Scientist: The surface our minibinder covers on Immunity protein 26 from Ruminococcus combines strands, loops and helices, with many hydrophobic side chains and a few acidic ones.

The target sequence is: MRRIVGNVGAFKLPNGEYGFGRIFKYADVAFYRHIGKNEKDLPKTEDYAFIVGVYNSSVSLMKYVEKRPYVTESEVTSPPTYIRDCISGEYSIYYANGDIVPSTYEECKNLEVCAVWELSHVIDRLMGDDKWQKCMAL

The 91-residue starting binder is: SIMVEGMENLTIKEMRELVNSEEFFEFAKDPKNLEAAKEGFRKFLLNHLPSPQVSAFMISLDAEIRKRGKTPEDRAQALVEFANTVLDAIE

Structure prediction before any mutation:
């Protein structure tokens, strides 16, 4: 599918069930906690398991299923993410608009790491494979 | 360029030798060469690490270059320091 904010896409899981993602602003996709038995078994609420940056090539692998309207821009804007400098170990907060602000471990410890995901790794994470989460956190 | 051609296929030892060479440092001072070297290193990392972790590392490099990269020397040095830090982490 094309990256159009508010559109929901479906993708097949290894067990034959379906995951869903809602296109957010910028590079982000919000992945639903709900897993469907088929591509028409859509999530009933905006309950997301996680919200991450996703490559355009991975968005193209998703199948459009529904457009979901939103009232405010904040509804489709990801929360801040963190960057940890691999040389200095210093933390920064990355805001969805591209702003980067110096920060601390305490402010970043519950944030998603600033990264861009391939759909295959999103699927692993949805299926409970935490190895990618552990690699990212450290 | 011949400097970065096939960079993704190097061993960790060969990559360490490359990024610590004087020739690589001088190559990376030119902005186009810096971007080619970053891309080559990103591809190399994809052979060793999952793509979200590679993207997180490359994002941190771009932030560091933006923070301290006032001169060609500073930007090239940032790439060399970054590469050595990541190579130490994956070895």
């Amino acid at each position: 599918m094309r990256r159009i904010v508010g559109n929901v896409g479906a993708f097949k899981l290894p067990n034959g069930e379906y995951g869903f993602g809602r296109i957010f602003k910028y590079a982000d996709v919000a992945f639903y906690r709900h897993i469907g038995k088929n591509e028409k078994d859509l999530p009933k609420t905006e309950d997301y398991a996680f919200i991450v940056g996703v490559y355009n090539s991975s968005v193209s692998l998703m199948k459009y299923v529904e457009k979901r309207p939103y009232v405010t821009e904040s509804e489709v804007t990801s929360p801040p993410t963190y960057i940890r400098d691999c040389i200095s170990g210093e933390y920064s907060i990355y805001y969805a608009n591209g702003d980067i602000v110096p920060s601390t471990y305490e402010e970043c410890k519950n944030l998603e790491v600033c990264a861009v995901w391939e759909l295959s790794h999103v699927i692993d994470r949805l299926m409970g494979d935490d190895k990618w989460q552990k690699c990212m956190a450290l | 360029s011949i400097m970065v051609e096939g960079m993704e296929n190097l061993t960790i030892k060969e990559m360490r030798e490359l990024v610590n060479s004087e020739e690589f440092f001088e190559f990376a001072k030119d902005p186009k060469n810096l971007e080619a070297a970053k891309e080559g290193f990103r591809k190399f990392l994809l052979n060793h690490l999952p793509s979200p972790q590679v993207s997180a590392f490359m994002i941190s490099l771009d932030a560091e270059i933006r923070k301290r990269g006032k001169t060609p020397e500073d930007r090239a040095q940032a790439l060399v320091e970054f590469a050595n830090t990541v190579l130490d982490a994956i070895e």

How do they meet?

Colleague: None of these binders has been made or assayed, so structures and binding effects alike are predictions. Binder helix 4 supplies most of the interface, with Pro52 against target Trp117, His121 and Met136, and Ile59 against target Ile83, Cys114 and Ala115. Helix 5 rests on target Cys86. We compare each mutant with the reference, the best design so far.

Scientist: What does Arg66→Leu do in binder helix 4?

Colleague: Predicted binding is about the same, so the starting design remains the reference. Arginine only grazes target Gly98 and Ile100, and leucine finds no lasting contact. Binder Thr85 also leaves target Cys86, at no apparent cost.

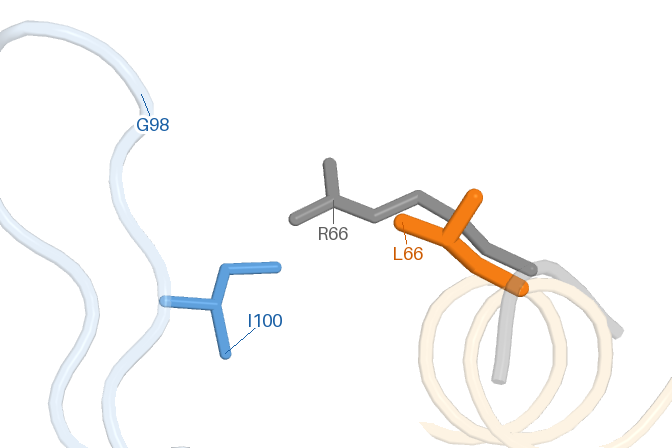
Arg66→Leu, with the old side chain in gray, the new one in orange, and target Gly98 and Ile100 in blue. In every panel, a dashed line is a polar contact in that particular model; the text goes by what most predictions agree on, which may be fewer bonds.

Scientist: And Thr85→Ile, in helix 5?

Colleague: It is predicted to bind similarly, and threonine stays. The side chain trades packing on target Cys86 for packing on Ile87, while binder Glu64 moves against target Asp85. The exchange seems roughly even.

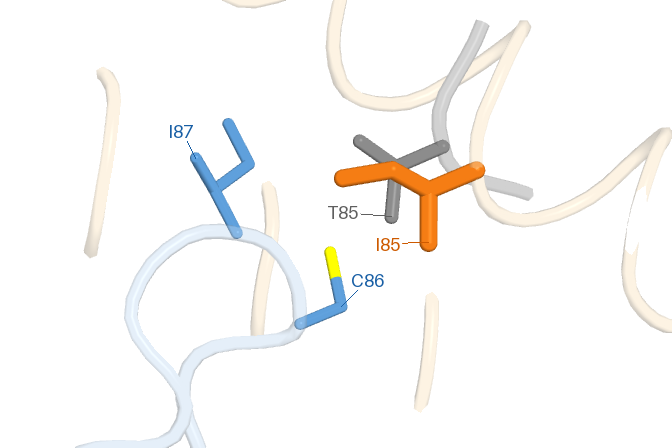
Thr85→Ile beside target Cys86 and Ile87.

Scientist: What about Ala63→His, in helix 4?

Colleague: This mutant is predicted to bind more tightly and becomes the reference. Alanine hardly reaches Ile100 on a target strand, whereas the histidine ring lies against it. Binder Ser60 also gains a hydrogen bond to the backbone of target Arg84. Both contacts may contribute.

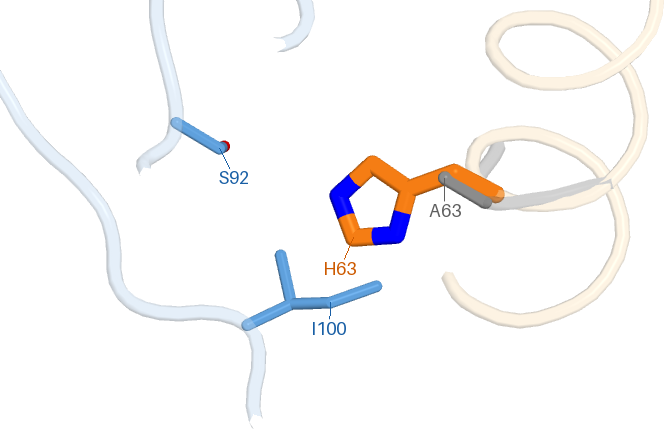
Ala63→His with target Ser92 and Ile100.

Scientist: How does Phe57→Leu fare in the same helix?

Colleague: Tighter binding is predicted, so Leu57 joins His63 in the reference. Both side chains touch target Cys86 and Leu138. Binder Pro52 gains contact with target Trp132, while binder Ser60 loses hydrogen bonds to the backbone of target Arg84 and Cys86. The smaller leucine may let the helix settle better, though the contacts leave that open.

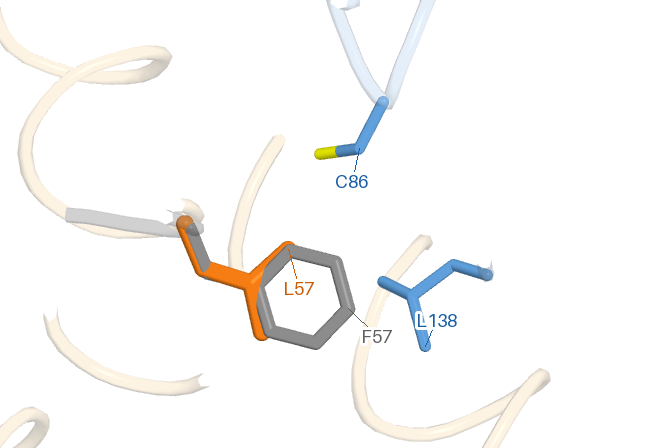
Phe57→Leu with target Cys86 and Leu138.

Scientist: Next door, what comes of Met58→Phe?

Colleague: Predicted binding is essentially unchanged, and methionine stays. Neither residue holds a contact with the target, so the ring probably has nothing to engage.

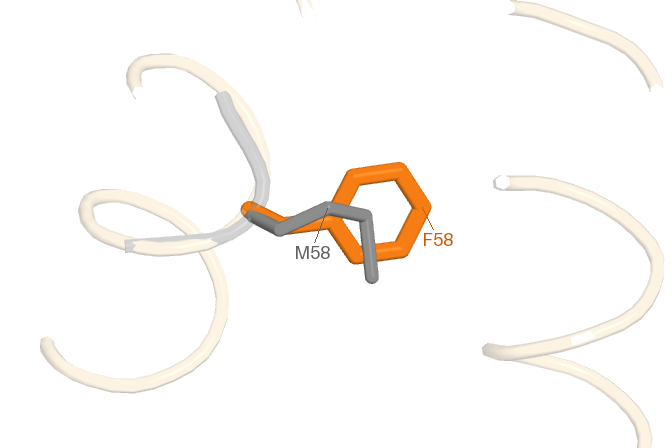
Met58→Phe, with no target residue near enough to show.

Scientist: What happens with Ser60→Trp, also in helix 4?

Colleague: It is predicted to bind far more weakly, so we keep serine. Serine skims target Ile83 through Cys86. Tryptophan presses on that whole stretch and Ile87, and hydrogen-bonds to target Asp85. More contact need not mean a better fit: the large ring probably crowds a tight space.

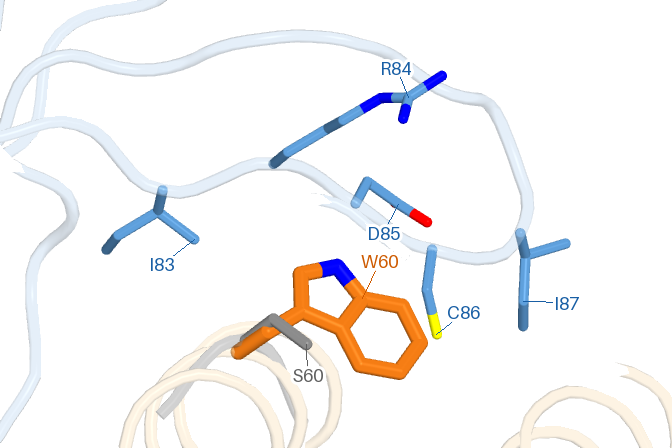
Ser60→Trp beside target Ile83 through Ile87.

Scientist: And Ala78→Leu, in helix 5?

Colleague: The mutant is predicted to bind more tightly, and Leu78 is carried forward. Like alanine, leucine only brushes target Ile87, so its own contacts do not explain the gain. Elsewhere, target Asp85 gains a salt bridge with binder Arg68 and packing from binder Glu64, which suggests an indirect effect on how the helices sit.

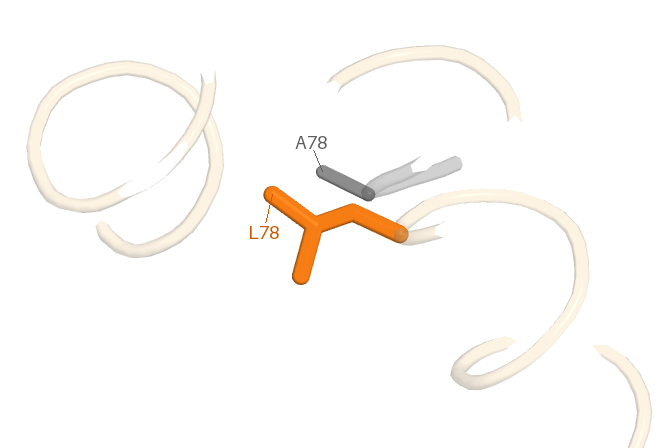
Ala78→Leu, with no target residue close enough to be drawn.

Scientist: What does Ser60→Glu give?

Colleague: Much weaker predicted binding, and the reference stands. Where serine makes only light contact, glutamate pushes against target Ile83 through Cys86. It hydrogen-bonds to the Cys86 backbone but brings its negative charge near target Asp85, and binder Ser51 loses contact with target Glu118. Repulsion may contribute, but neutral tryptophan also fares badly, so bulk is the likely shared problem.

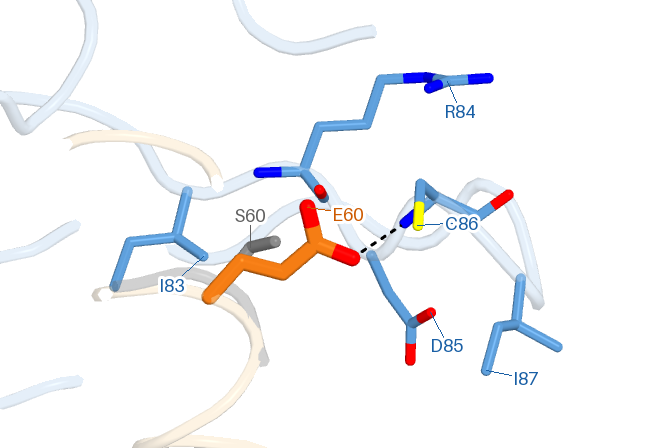
Ser60→Glu beside target Ile83 through Ile87.

Scientist: How about its neighbor, Ile59→Val?

Colleague: That one is predicted to bind more weakly, so isoleucine remains. Valine keeps target Ile83 and Cys114 but, being a carbon shorter, misses Ala115. Binder Ser55 picks up contact with that alanine, apparently without making up for the lost hydrophobic packing.

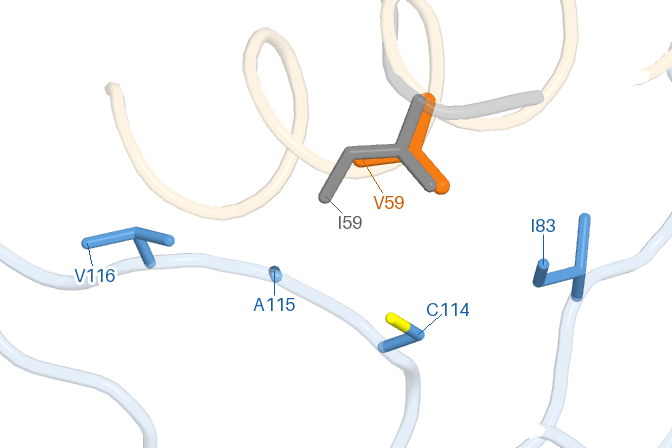
Ile59→Val with target Ile83, Cys114, Ala115 and Val116.

Scientist: And Ser51→Pro, at the start of helix 4?

Colleague: Weaker binding is predicted, and the substitution is dropped. Serine touches target Glu118 and hydrogen-bonds to His121. Proline has no hydroxyl and simply rests against His121, so losing that hydrogen bond is a plausible cause.

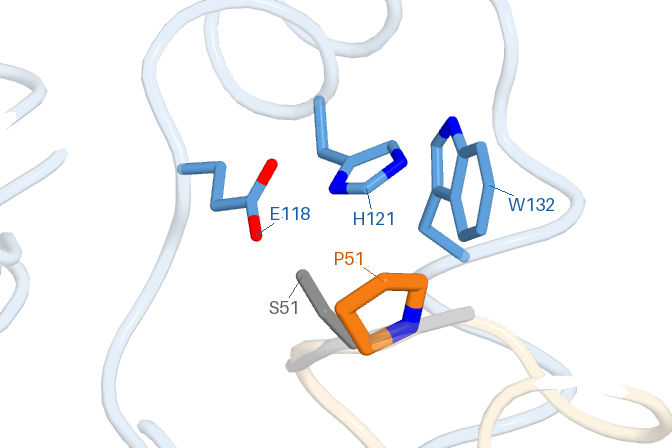
Ser51→Pro with target Glu118, His121 and Trp132.

Scientist: Farther along that helix, what does Glu64→Asp do?

Colleague: It leaves predicted binding about level and is not adopted. The shorter aspartate no longer packs against target Asp85, yet its negative charge stays close, so any repulsion probably persists. Binder Arg68 loses its salt bridge to Asp85 without an evident penalty.

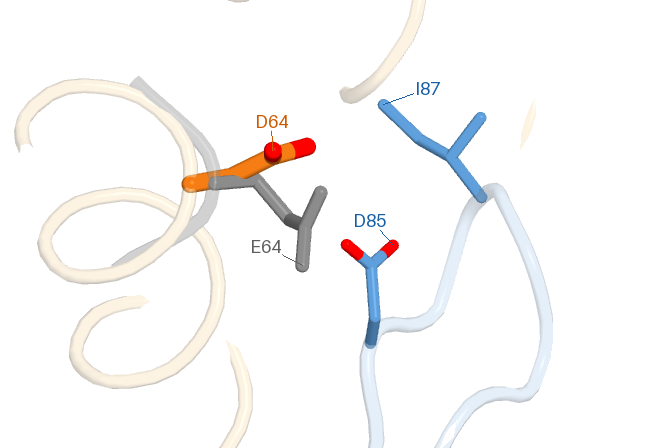
Glu64→Asp near target Asp85 and Ile87.

Scientist: What about Ala56→Thr, in the same helix?

Colleague: This mutant is predicted to bind more weakly, so alanine stays. Alanine sits lightly over the target loop from Val113 to Ala115. Threonine contacts target Val113, Ala115 and Trp132 and hydrogen-bonds to the Cys114 backbone. However, binder Ile59 loses target Ala115, and binder Arg68 loses its salt bridge. The branched side chain may nudge the helix out of place.

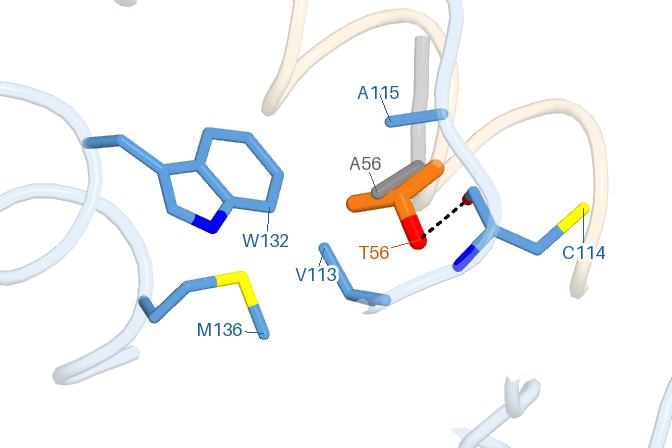
Ala56→Thr with target Val113, Cys114, Ala115 and Trp132.

Scientist: How does Leu57→Arg compare?

Colleague: With arginine, the design is predicted to bind more weakly, and we retain leucine. Both meet target Leu138, and binder Glu81 gains contact with target Ile87, so the contacts offer no clear cause. A charged group may simply suit this hydrophobic spot poorly.

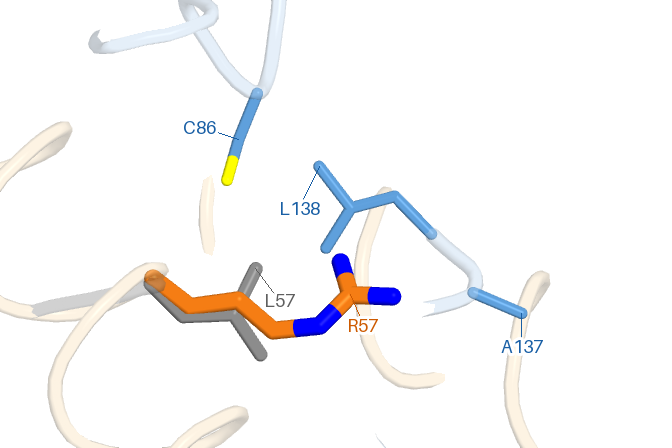
Leu57→Arg with target Cys86, Ala137 and Leu138.

Scientist: And Pro52→Lys, in the first turn of helix 4?

Colleague: It is predicted to bind far more weakly, so proline stays. In the reference, proline nestles among target Trp117, His121 and Trp132. The lysine mutant cannot be placed reliably, leaving its contacts unknown. A compact ring presumably fits that aromatic cluster better than a long, charged chain.

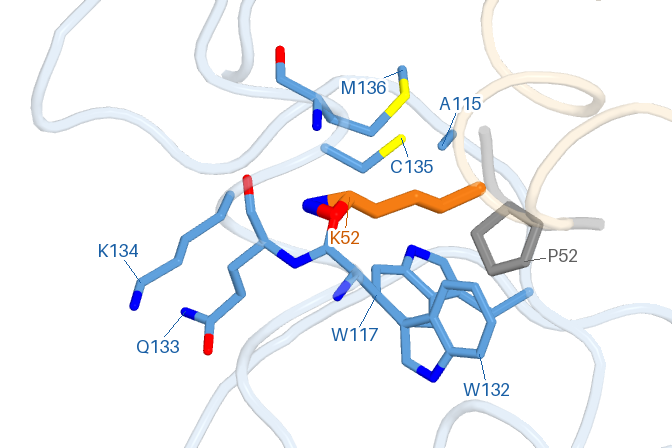
Pro52→Lys with target residues including Trp117, Trp132 and Met136.

Scientist: In helix 5, what comes of Glu81→Met?

Colleague: No real change in binding is predicted, and the reference holds. Methionine lies against target Ile87, which glutamate scarcely reaches. Meanwhile, binder Ser51 loses target Glu118 and binder Arg68 loses its salt bridge, perhaps offsetting the new packing.

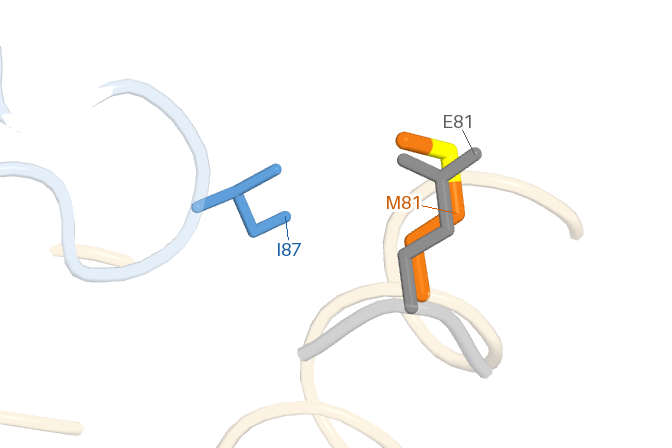
Glu81→Met beside target Ile87.

Scientist: What does Glu64→Ala do?

Colleague: It is predicted to bind more tightly and becomes the reference. Glutamate holds a negative charge against target Asp85, while neutral alanine hardly touches it. Relief of repulsion would fit, since aspartate keeps the charge and brings no gain. Binder Glu81 and Phe82 also gain packing on target Ile87, although binder Ser51 loses target Glu118.

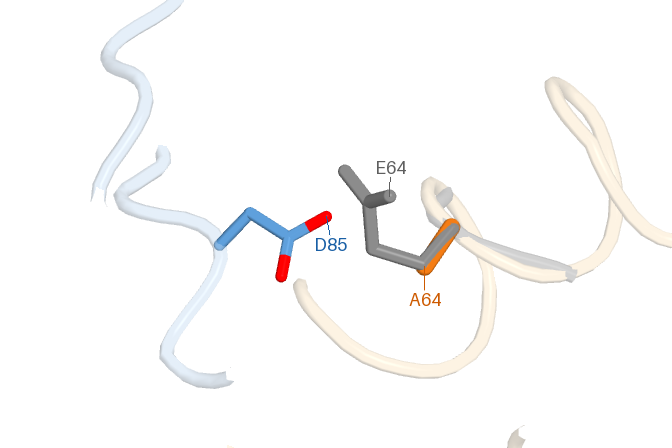
Glu64→Ala beside target Asp85.

Scientist: How about Gln53→Ile, early in helix 4?

Colleague: Predicted binding is comparable, so glutamine stays. Glutamine contacts target Cys135 and Met136 and hydrogen-bonds to the Cys135 backbone. Isoleucine keeps only the packing on Cys135, which suggests the hydrogen bond adds little overall.

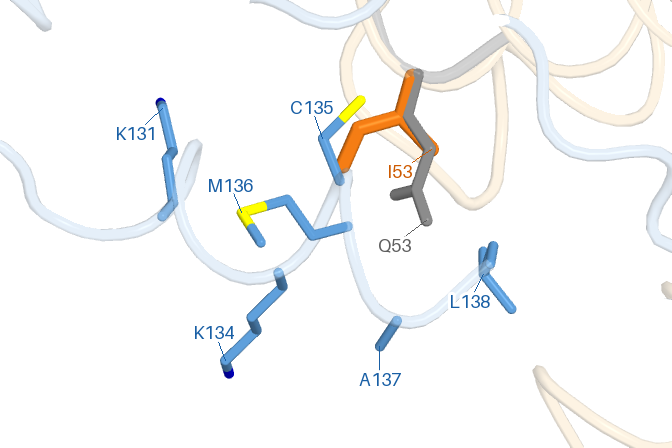
Gln53→Ile with target Lys131 and Lys134 through Leu138.

Scientist: What does Thr85→Ile do on the current reference?

Colleague: Again it is predicted to bind about as well, and it is not kept. This time isoleucine retains threonine's contact with target Cys86 and adds Ile87, but the extra packing appears to count for little.

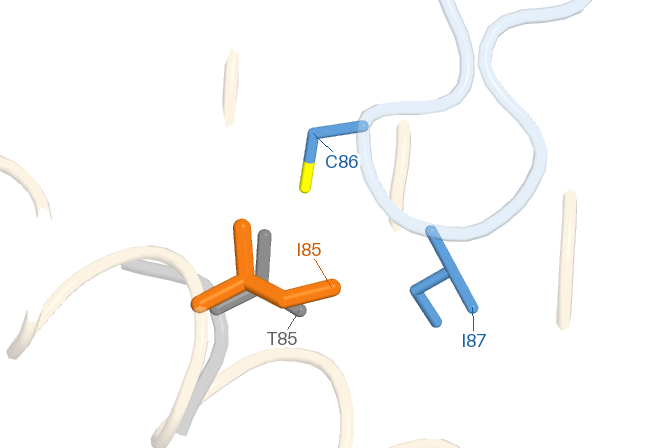
Thr85→Ile with target Cys86 and Ile87.

Scientist: And Gln53→Ala?

Colleague: Predicted binding hardly moves, and the reference stays. Alanine gives up the hydrogen bond and only grazes target Cys135 and Met136, while binder Pro50 gains contact with target His121. Glutamine's hydrogen bond may be worth little because it replaces similar bonds to water.

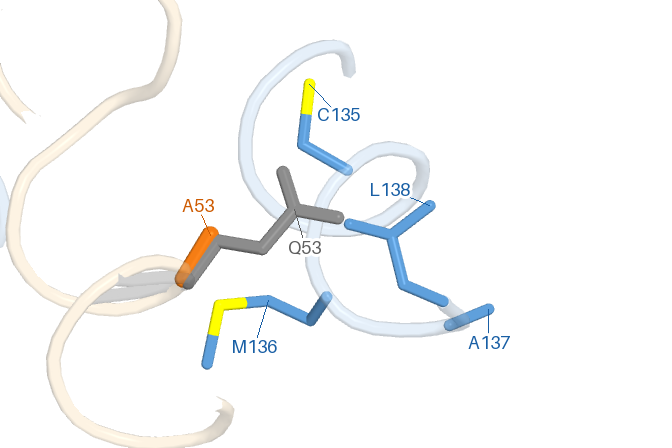
Gln53→Ala beside target Cys135 through Leu138.

Scientist: Which design comes out best overall?

Colleague: The one carrying Phe57→Leu/Ala63→His/Glu64→Ala/Ala78→Leu. It is predicted to bind far more tightly than the start, and its interface is modelled with confidence.

Its sequence is: SIMVEGMENLTIKEMRELVNSEEFFEFAKDPKNLEAAKEGFRKFLLNHLPSPQVSALMISLDHAIRKRGKTPEDRAQLLVEFANTVLDAIE

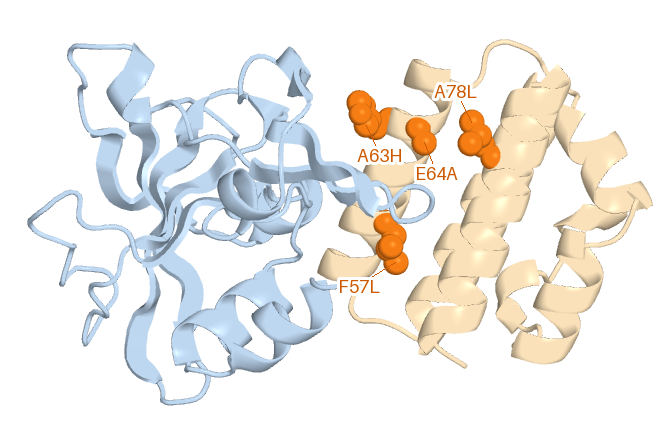
The whole final complex, with the target in pale blue, the binder in pale orange and the substituted side chains as orange spheres.

Scientist: So what does this target want from a binder?

Colleague: The predictions favor a closely fitted helix 4. At its start, binder Pro52 sits among the target's aromatic residues, while Ser51 hydrogen-bonds to target His121 and Ser55 to the backbone of target Val116. Farther along, they favor leucine at binder position 57 against target Leu138, isoleucine at 59 spanning target Ile83, Cys114 and Ala115, and histidine at 63 reaching target Ile100. Near target Asp85, neutral alanine suits binder position 64, and Arg68 supplies an opposite charge. Helix 5 covers target Cys86 and Ile87, with binder Leu78 apparently helping indirectly.

The predictions argue against enlarging binder Ala56 or Ser60, shortening Ile59, putting proline at 51, placing long positive side chains at 52 or 57, or leaving an acid beside target Asp85. Binder positions 53, 58, 66, 81 and 85 tolerate the substitutions discussed without gaining from them. On this surface, the predictions favor matching size and charge over simply adding contacts.